Antibody mutations against eukaryotic translation initiation factor 1

Target sequence: MSAIQNLHSFDPFADASKGDDLLPAGTEDYIHIRIQQRNGRKTLTTVQGIADDYDKKKLVKAFKKKFACNGTVIEHPEYGEVIQLQGDQRKNICQFLVEIGLAKDDQLKVHGF

Starting Fv, with heavy chain (HC) and light chain (LC) each numbered sequentially: VH: DVQLQESGPSLVKPSQTLSLTCSVTGDSSSFEAWSWIRKFPGNRLEYMGYVNYKGKTGYNPSLKSRISITRDTSKNQYYLDLNSVTTEDTATYYCANLSGEYWGQGTLVTVSA VL: DIVLTQSPATLSVTPGNSVSLSCRASQSVGEVLHWYQQKSHESPRLLIKYADMLQSGIPSRFSGSGSGTDFTLSINSVETEDFGMYFCQQSYTSPTTFGGGTKLEIK

Co-folded model of the target and the binder:
Amino acid sequence: MSAIQNLHSFDPFADASKGDDLLPAGTEDYIHIRIQQRNGRKTLTTVQGIADDYDKKKLVKAFKKKFACNGTVIEHPEYGEVIQLQGDQRKNICQFLVEIGLAKDDQLKVHGF
Amino acid sequence: DVQLQESGPSLVKPSQTLSLTCSVTGDSSSFEAWSWIRKFPGNRLEYMGYVNYKGKTGYNPSLKSRISITRDTSKNQYYLDLNSVTTEDTATYYCANLSGEYWGQGTLVTVSA
Amino acid sequence: DIVLTQSPATLSVTPGNSVSLSCRASQSVGEVLHWYQQKSHESPRLLIKYADMLQSGIPSRFSGSGSGTDFTLSINSVETEDFGMYFCQQSYTSPTTFGGGTKLEIK
């Protein structure tokens, strides 16, 4: 399963600023939900920035069951553990994270088209 | 099937702490977050706060200095403490899951000397 | 805090007619606007999430629309069991807030 770096589907710098201390407070606190659209019909969704005290493997298990999709946790050199799901799961992930009280909607940054 | 029931005193004196219990039966989900909402005379609803499945809380800033939401997961009970009450805290108090799908029947609490 | 203003405050309708209830937010909440019904002596009942997502078990005569700051709950062919209070709620940003409600009553 490809990582964000392997697909070249977006520039995270264009959508979210990393390491820029001049950005508004809270920008670095976002959970980033990205889509990677490859040639053809296969789409991947990534979820970055869930706090380390959440068990991301347990969350992926819940996502796979509830959304009927494949998924895994991948290790990203810059972002650490990133959740990767098959398909366009952006809406499903946002609703679930909010529903379980892990995040508010305004803490979620949904990227891409 | 999930049922919620609020319990606690119906009358509290000013300056005391209002303490309520939400008892949850039938819930099988380990990811649920539980919240407290109150309805004032005149039909105004106020969201008070929640506790999520990891024990993390989010409180309405207007109540932050006075509110505590805690839990006993072994009893499947969720607790509201509201300190230093005044007559303006007179309301019907509801517990609900964070998604708003399940609500208790509500309990009227009157704050009066 | 985001203020949700519901209008009208009271709406009188003959059963069988259709109505629309308005909710306006003081700033954009995207689509993160939910609708509840509350009948006398009952708990709130979730009708619509995220502006237009009808919840399981809710009759199809209920529908929602809108985004940003303007939202509408529509009820086609009001039935007698529909009378009561209707509240909108935003959960986009903290704190979660509710509108002041619209009372739907028999004409």

All structures and effects on binding are computer predictions, not measurements.

1. Problem: What does HC N52D, in CDR-H2, do to the starting design? Solution: The candidate scores far below it. HC Asn52 hydrogen-bonds to target Tyr54 and the backbone of target Gly101, whereas the mutant has no reliable placement. Aspartate keeps the shape but replaces a hydrogen-bond donor with a negative charge, which probably suits this site poorly.

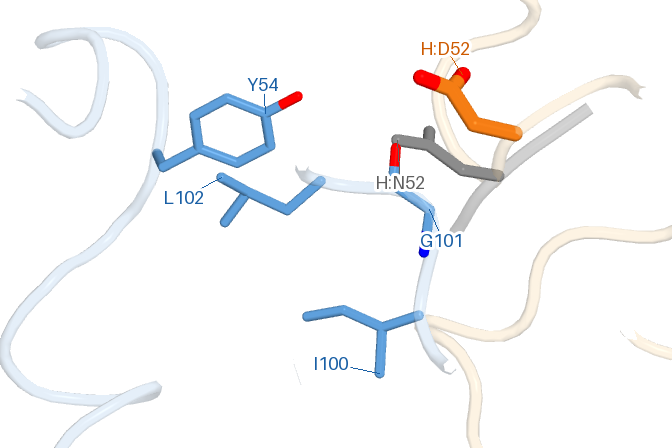
HC N52D is shown with target Tyr54, Ile100, Gly101 and Leu102, with the old side chain gray, the new one orange and target residues blue. Throughout, dashed lines are the polar contacts of just the one model drawn; a bond that most other predictions lack is treated as absent in the text.

2. Problem: How does HC Y53F, in CDR-H2, compare with the parent sequence, the best design so far? Solution: Predicted affinity decreases. HC Tyr53 rests against target Tyr54 and Ile100, while phenylalanine keeps only the Tyr54 contact here. The hydroxyl may help seat the ring.

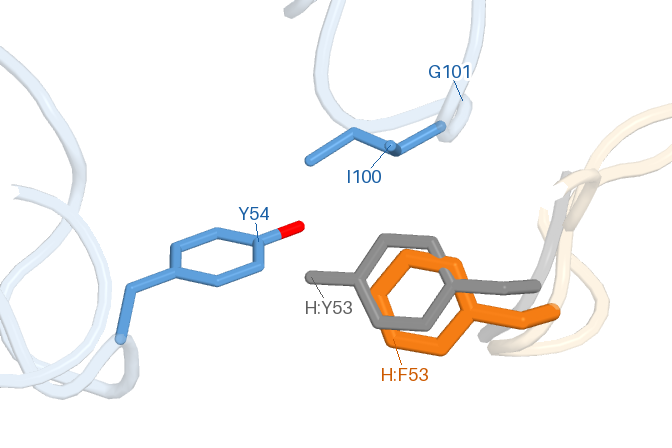
HC Y53F is shown with target Tyr54, Ile100 and Gly101.

3. Problem: What follows from HC L98D in CDR-H3 with LC V32A in CDR-L1? Solution: This candidate ranks far lower, and its binding position is uncertain. In the parent sequence, HC Leu98 grazes target residues 98 to 101 and LC Val32 contacts target Asp105. A new negative charge near target Glu99 may be costly, but the two mutations cannot be separated.

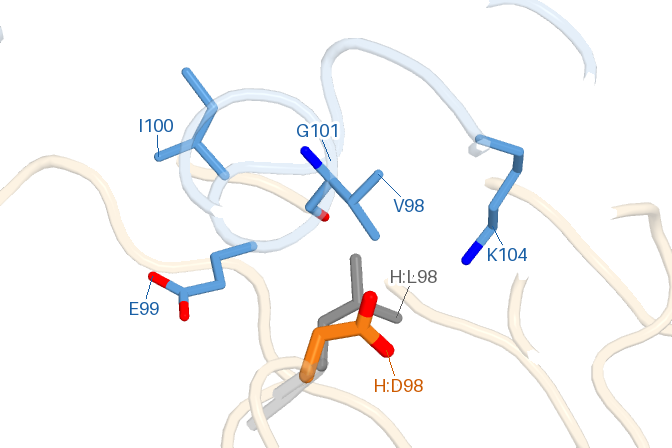
HC L98D is shown with target Val98, Glu99, Ile100, Gly101 and Lys104.

4. Problem: How does HC S99Y in CDR-H3 fare alongside LC V32H? Solution: The pair is inferior by the score. HC Tyr99 contacts target Glu99 as serine does, and LC His32 adds a hydrogen bond to target Asp105. However, LC Met53 leaves target Gln95, and LC Tyr92 loses its packing and backbone hydrogen bond with target Asp106. The bulkier side chains may displace their neighbours.

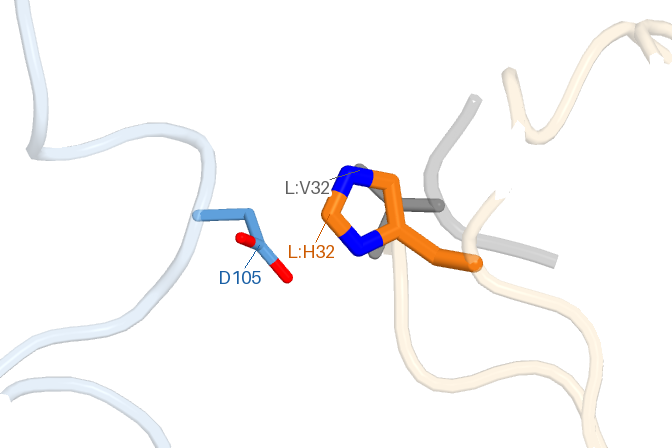
LC V32H is shown with target Asp105.

5. Problem: What is the effect of HC K56S, in CDR-H2? Solution: Predicted affinity is much lower. HC Lys56 forms a salt bridge with target Asp53 and lies against target Tyr54; with serine, no dependable complex emerges. Serine is short and neutral, so it probably replaces neither interaction.

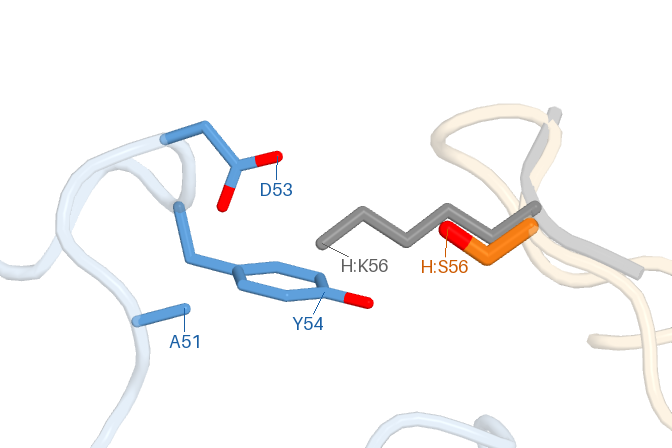
HC K56S is shown with target Ala51, Asp53 and Tyr54.

6. Problem: What happens when HC N52D is paired with LC S94L, in CDR-L3? Solution: The candidate falls far below the parent sequence in score and cannot be placed with confidence. LC Ser94 only brushes target Lys104 and Asp106. Leucine there does not offset the change to HC Asn52, which is enough alone to give this result.

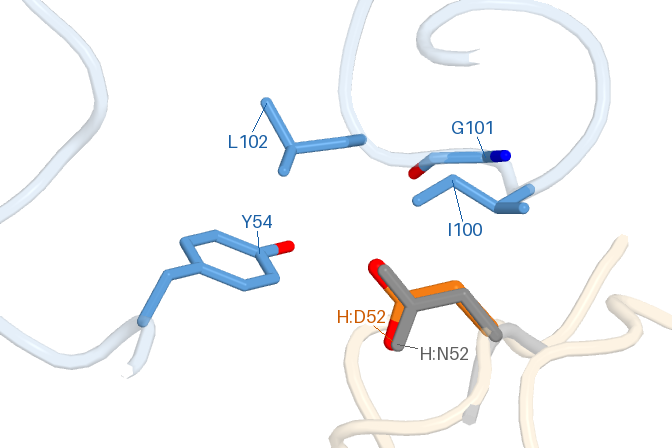
HC N52D is overlaid on the earlier pose with target Tyr54, Ile100, Gly101 and Leu102.

7. Problem: And HC N52D with LC S91T, also in CDR-L3? Solution: It too ranks far lower, with an unresolved binding position. LC Ser91 has only marginal contact with target Lys104 and Asp105. The likely loss of the HC Asn52 hydrogen bonds masks whatever threonine's extra methyl group does.

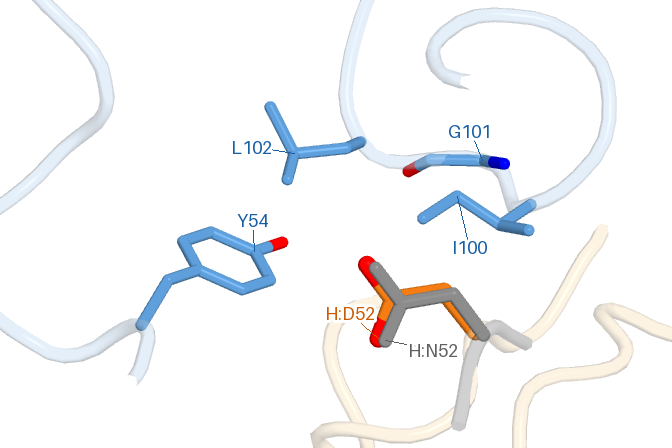
HC N52D is overlaid on the earlier pose with target Tyr54, Ile100, Gly101 and Leu102.

8. Problem: What do LC S91D and LC T93S do together in CDR-L3? Solution: Predicted affinity increases, and both mutations enter the parent sequence. Unlike serine, LC Asp91 engages the target loop, making a salt bridge to Lys104 and hydrogen bonds to the backbone of Asp105 and Asp106, despite their like charges. LC Ser93 gives up threonine's hydrogen bond and packing with target Asp106. HC Ala33 also leaves target Ile100, and LC Met53 leaves target Gln95. The new bonds plausibly outweigh these losses, though neither mutation is tested alone.

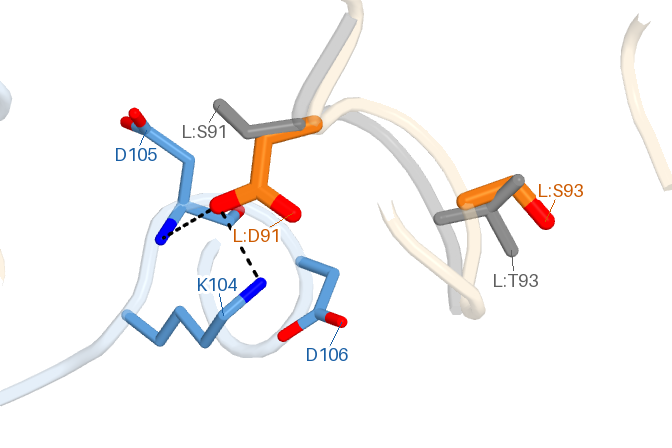
LC S91D and T93S are shown with target Lys104, Asp105 and Asp106.

9. Problem: How does HC N52R combined with LC D52Y, in CDR-L2, perform? Solution: It is far inferior by the score and has no trustworthy pose. In this parent sequence, HC Asn52 only skims target Gly101, while LC Asp52 forms a salt bridge with target Lys91. Tyrosine cannot make that bridge, and arginine may be too long for its site; either could be responsible.

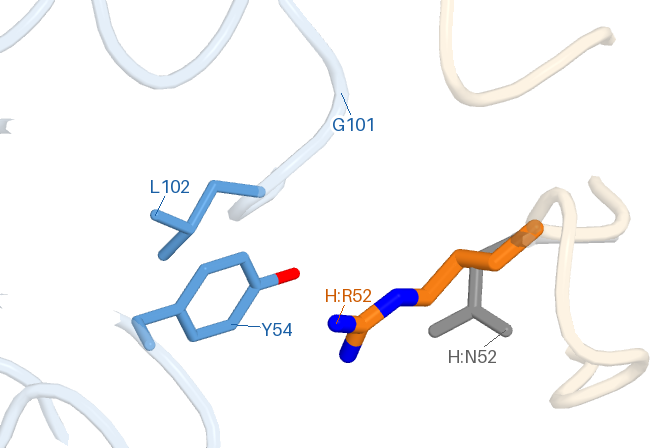
HC N52R is overlaid on the earlier pose with target Tyr54, Gly101 and Leu102.

10. Problem: What comes of HC Y50I with HC Y53L, both in CDR-H2? Solution: Predicted affinity decreases sharply, and the fit becomes uncertain. In the parent sequence, HC Tyr50 contacts target Lys104 and hydrogen-bonds to target Gln107, while HC Tyr53 packs and hydrogen-bonds with target Tyr54. The aliphatic replacements have neither flat rings nor hydroxyls, a likely reason for their joint cost.

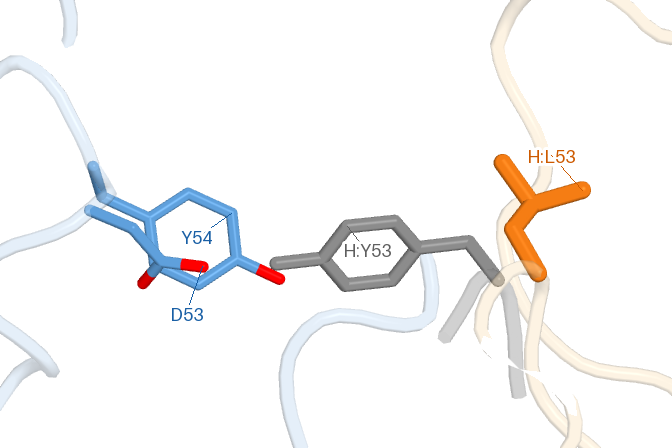
HC Y53L is overlaid on the earlier pose with target Asp53 and Tyr54.

11. Problem: Where does LC V32S place the design? Solution: The candidate scores above the parent sequence and replaces it. LC Val32 merely leans on target Asp105 and Phe113, whereas serine hydrogen-bonds to Asp105. A small hydroxyl group probably suits this acidic neighbour better than a hydrocarbon. Elsewhere, HC Phe31 gains contact with target Lys58 and Leu59, and HC Ala33 returns to target Ile100, although LC Asp91 loses its salt bridge to target Lys104.

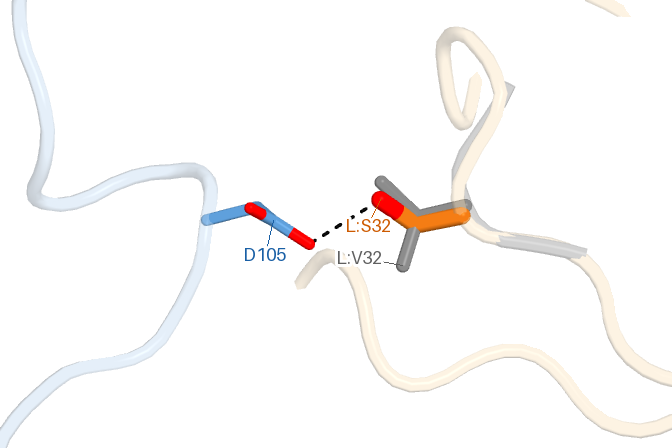
LC V32S is shown with target Asp105.

12. Problem: What is the result of LC S32D with LC Y92F, in CDR-L3? Solution: The pair ranks lower. LC Asp32 trades serine's hydrogen bond for a negative charge beside target Asp105. LC Phe92 keeps tyrosine's contacts with target Asp105 and Asp106 and adds a backbone hydrogen bond to Asp105. LC Asp91 even regains its bridge to target Lys104 and draws away from Asp105. Repulsion at LC position 32 is therefore the likelier culprit.

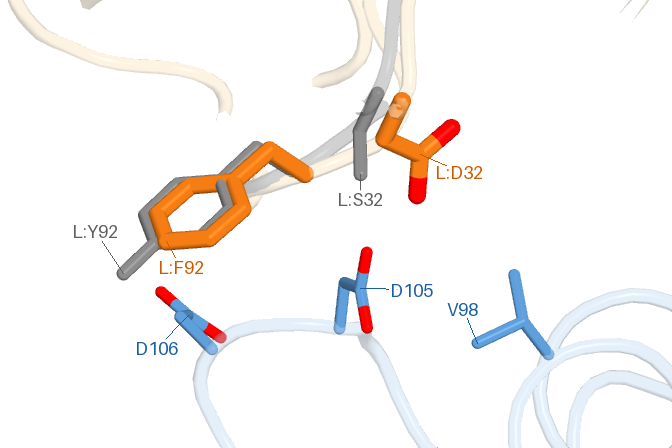
LC Y92F and S32D are shown with target Val98, Asp105 and Asp106.

13. Problem: How do HC Y50W and HC N52R fare together? Solution: Predicted affinity is far lower, with no convincing binding position. In the parent sequence, HC Tyr50 and Asn52 both lie against target Gly101, and Asn52 hydrogen-bonds to its backbone and to target Tyr54. Two larger side chains may overcrowd this close approach.

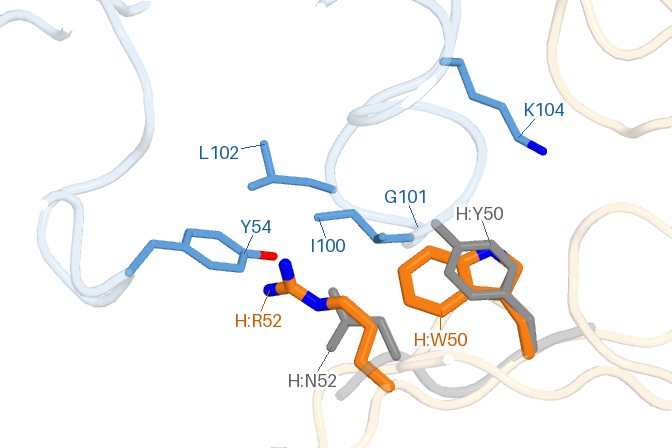
HC N52R and Y50W are overlaid on the earlier pose with target Tyr54, Ile100, Gly101, Leu102 and Lys104.

14. Problem: What does HC Y53F give when joined by LC Y92K? Solution: This candidate scores below the parent sequence. HC Phe53 keeps both target Tyr54 and Ile100 this time, so lost packing cannot fully explain the results with phenylalanine. LC Lys92 gains a salt bridge to target Asp105 but drops tyrosine's packing and backbone hydrogen bond with target Asp106. Hydrogen bonds from LC Ser93 to target Asp106 and LC Thr96 to target Lys104 also disappear. The new charge pair apparently fails to cover the combined cost.

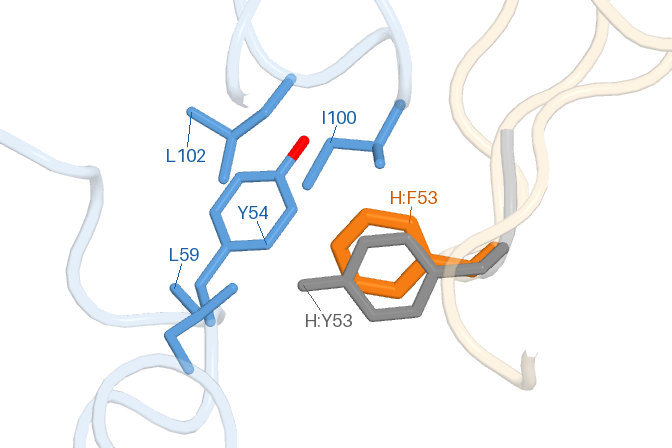
HC Y53F is shown with target Tyr54, Leu59, Ile100 and Leu102.

15. Problem: What happens with HC K54I in CDR-H2 and LC P95V in CDR-L3? Solution: The candidate is superior by the score and becomes the parent sequence. HC Lys54 hydrogen-bonds to the backbone of target Asp53 and contacts target Tyr54; isoleucine forgoes the bond and packs against both. LC position 95 has no steady target contact before or after. HC Ala33 loses target Ile100, and LC Ser93 and Thr96 lose their hydrogen bonds to the target. Better nonpolar packing or altered loop flexibility could help, but the contacts do not settle the cause.

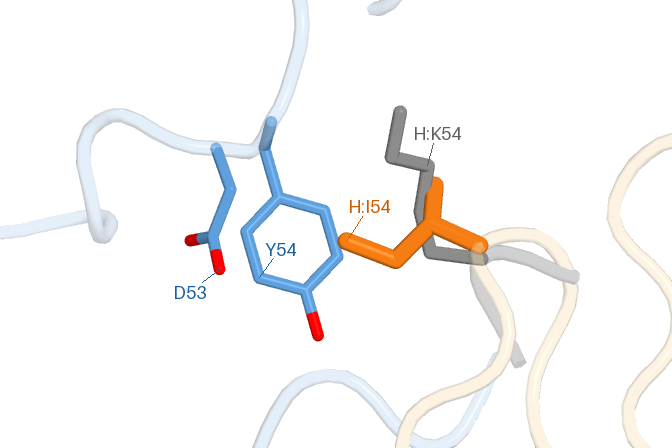
HC K54I is shown with target Asp53 and Tyr54.

16. Problem: How does LC Y92W compare? Solution: Predicted affinity is essentially unchanged, and the parent sequence stays. Tryptophan reproduces tyrosine's packing and backbone hydrogen bonds with target Asp105 and Asp106. Those bonds use main-chain atoms, which may be why the larger ring makes little difference.

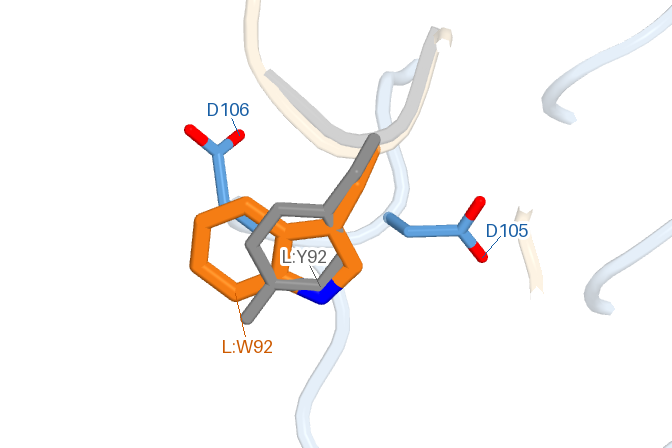
LC Y92W is shown with target Asp105 and Asp106.

17. Problem: What is the effect of HC Y53K together with HC K56S? Solution: The candidate ranks far lower and lacks a reliable pose. The mutations remove the HC Tyr53 ring from target Tyr54 and Ile100, and the HC Lys56 charge from target Asp53. Lysine at HC position 53 evidently does not make up for HC K56S, which is very costly even alone.

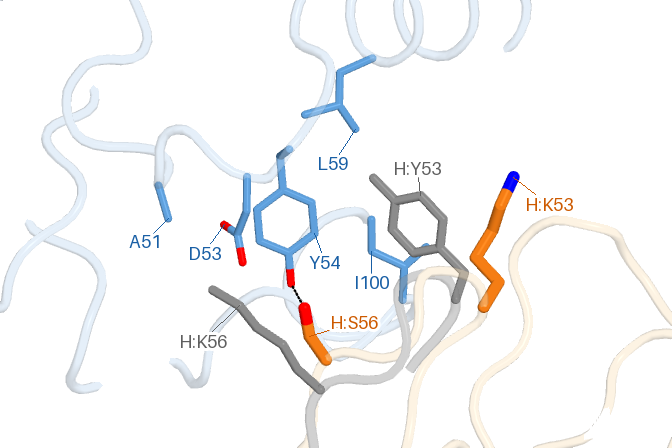
HC K56S and Y53K are shown with target Ala51, Asp53, Tyr54, Leu59 and Ile100.

The best design is candidate 15, carrying HC K54I and LC V32S, S91D, T93S and P95V. It scores far above the starting design, and its interface is predicted with confidence.

Final sequence: VH: DVQLQESGPSLVKPSQTLSLTCSVTGDSSSFEAWSWIRKFPGNRLEYMGYVNYIGKTGYNPSLKSRISITRDTSKNQYYLDLNSVTTEDTATYYCANLSGEYWGQGTLVTVSA VL: DIVLTQSPATLSVTPGNSVSLSCRASQSVGESLHWYQQKSHESPRLLIKYADMLQSGIPSRFSGSGSGTDFTLSINSVETEDFGMYFCQQDYSSVTTFGGGTKLEIK

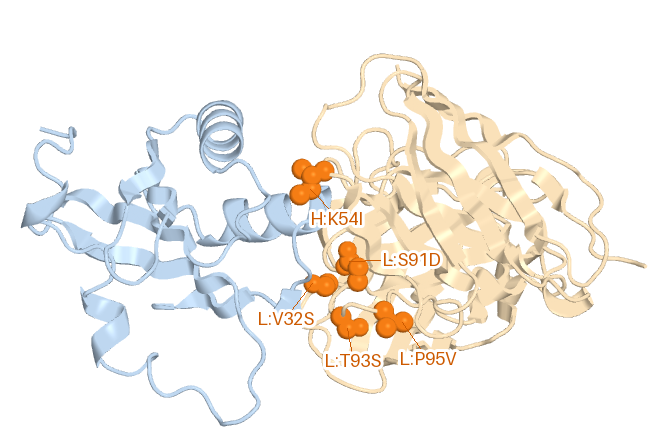
The final complex is shown with the target pale blue, the binder pale orange and side chains that differ from the start as orange spheres.

The predictions favor a precise CDR-H2 fit around target Asp53, Tyr54, Ile100 and Gly101. This means asparagine at HC 52 for hydrogen bonding, a long positive side chain at HC 56 for the salt bridge, and tyrosines at HC 50 and 53 for packing. Isoleucine fits at HC 54, though its benefit is not isolated. HC Phe31 supplies a nonpolar ring against target Lys58, Leu59, Ala62 and Ile100, and HC Ser99 and LC Tyr50 contact target Glu99 and Gln95, respectively.

At target Asp105 and Asp106, the predictions favor a small neutral hydrogen-bond donor at LC 32 and an aromatic residue at LC 92 that preserves the backbone pairing. LC Asp91, introduced with Ser93, is retained, but it ends up near the like charge of target Asp105 without its salt bridge. The predictions disfavor charged replacements at HC 52, shortening HC Lys56, replacing the CDR-H2 tyrosines and, less certainly, an acid at LC 32 or HC 98, or any new contact that costs the backbone bond to target Asp106.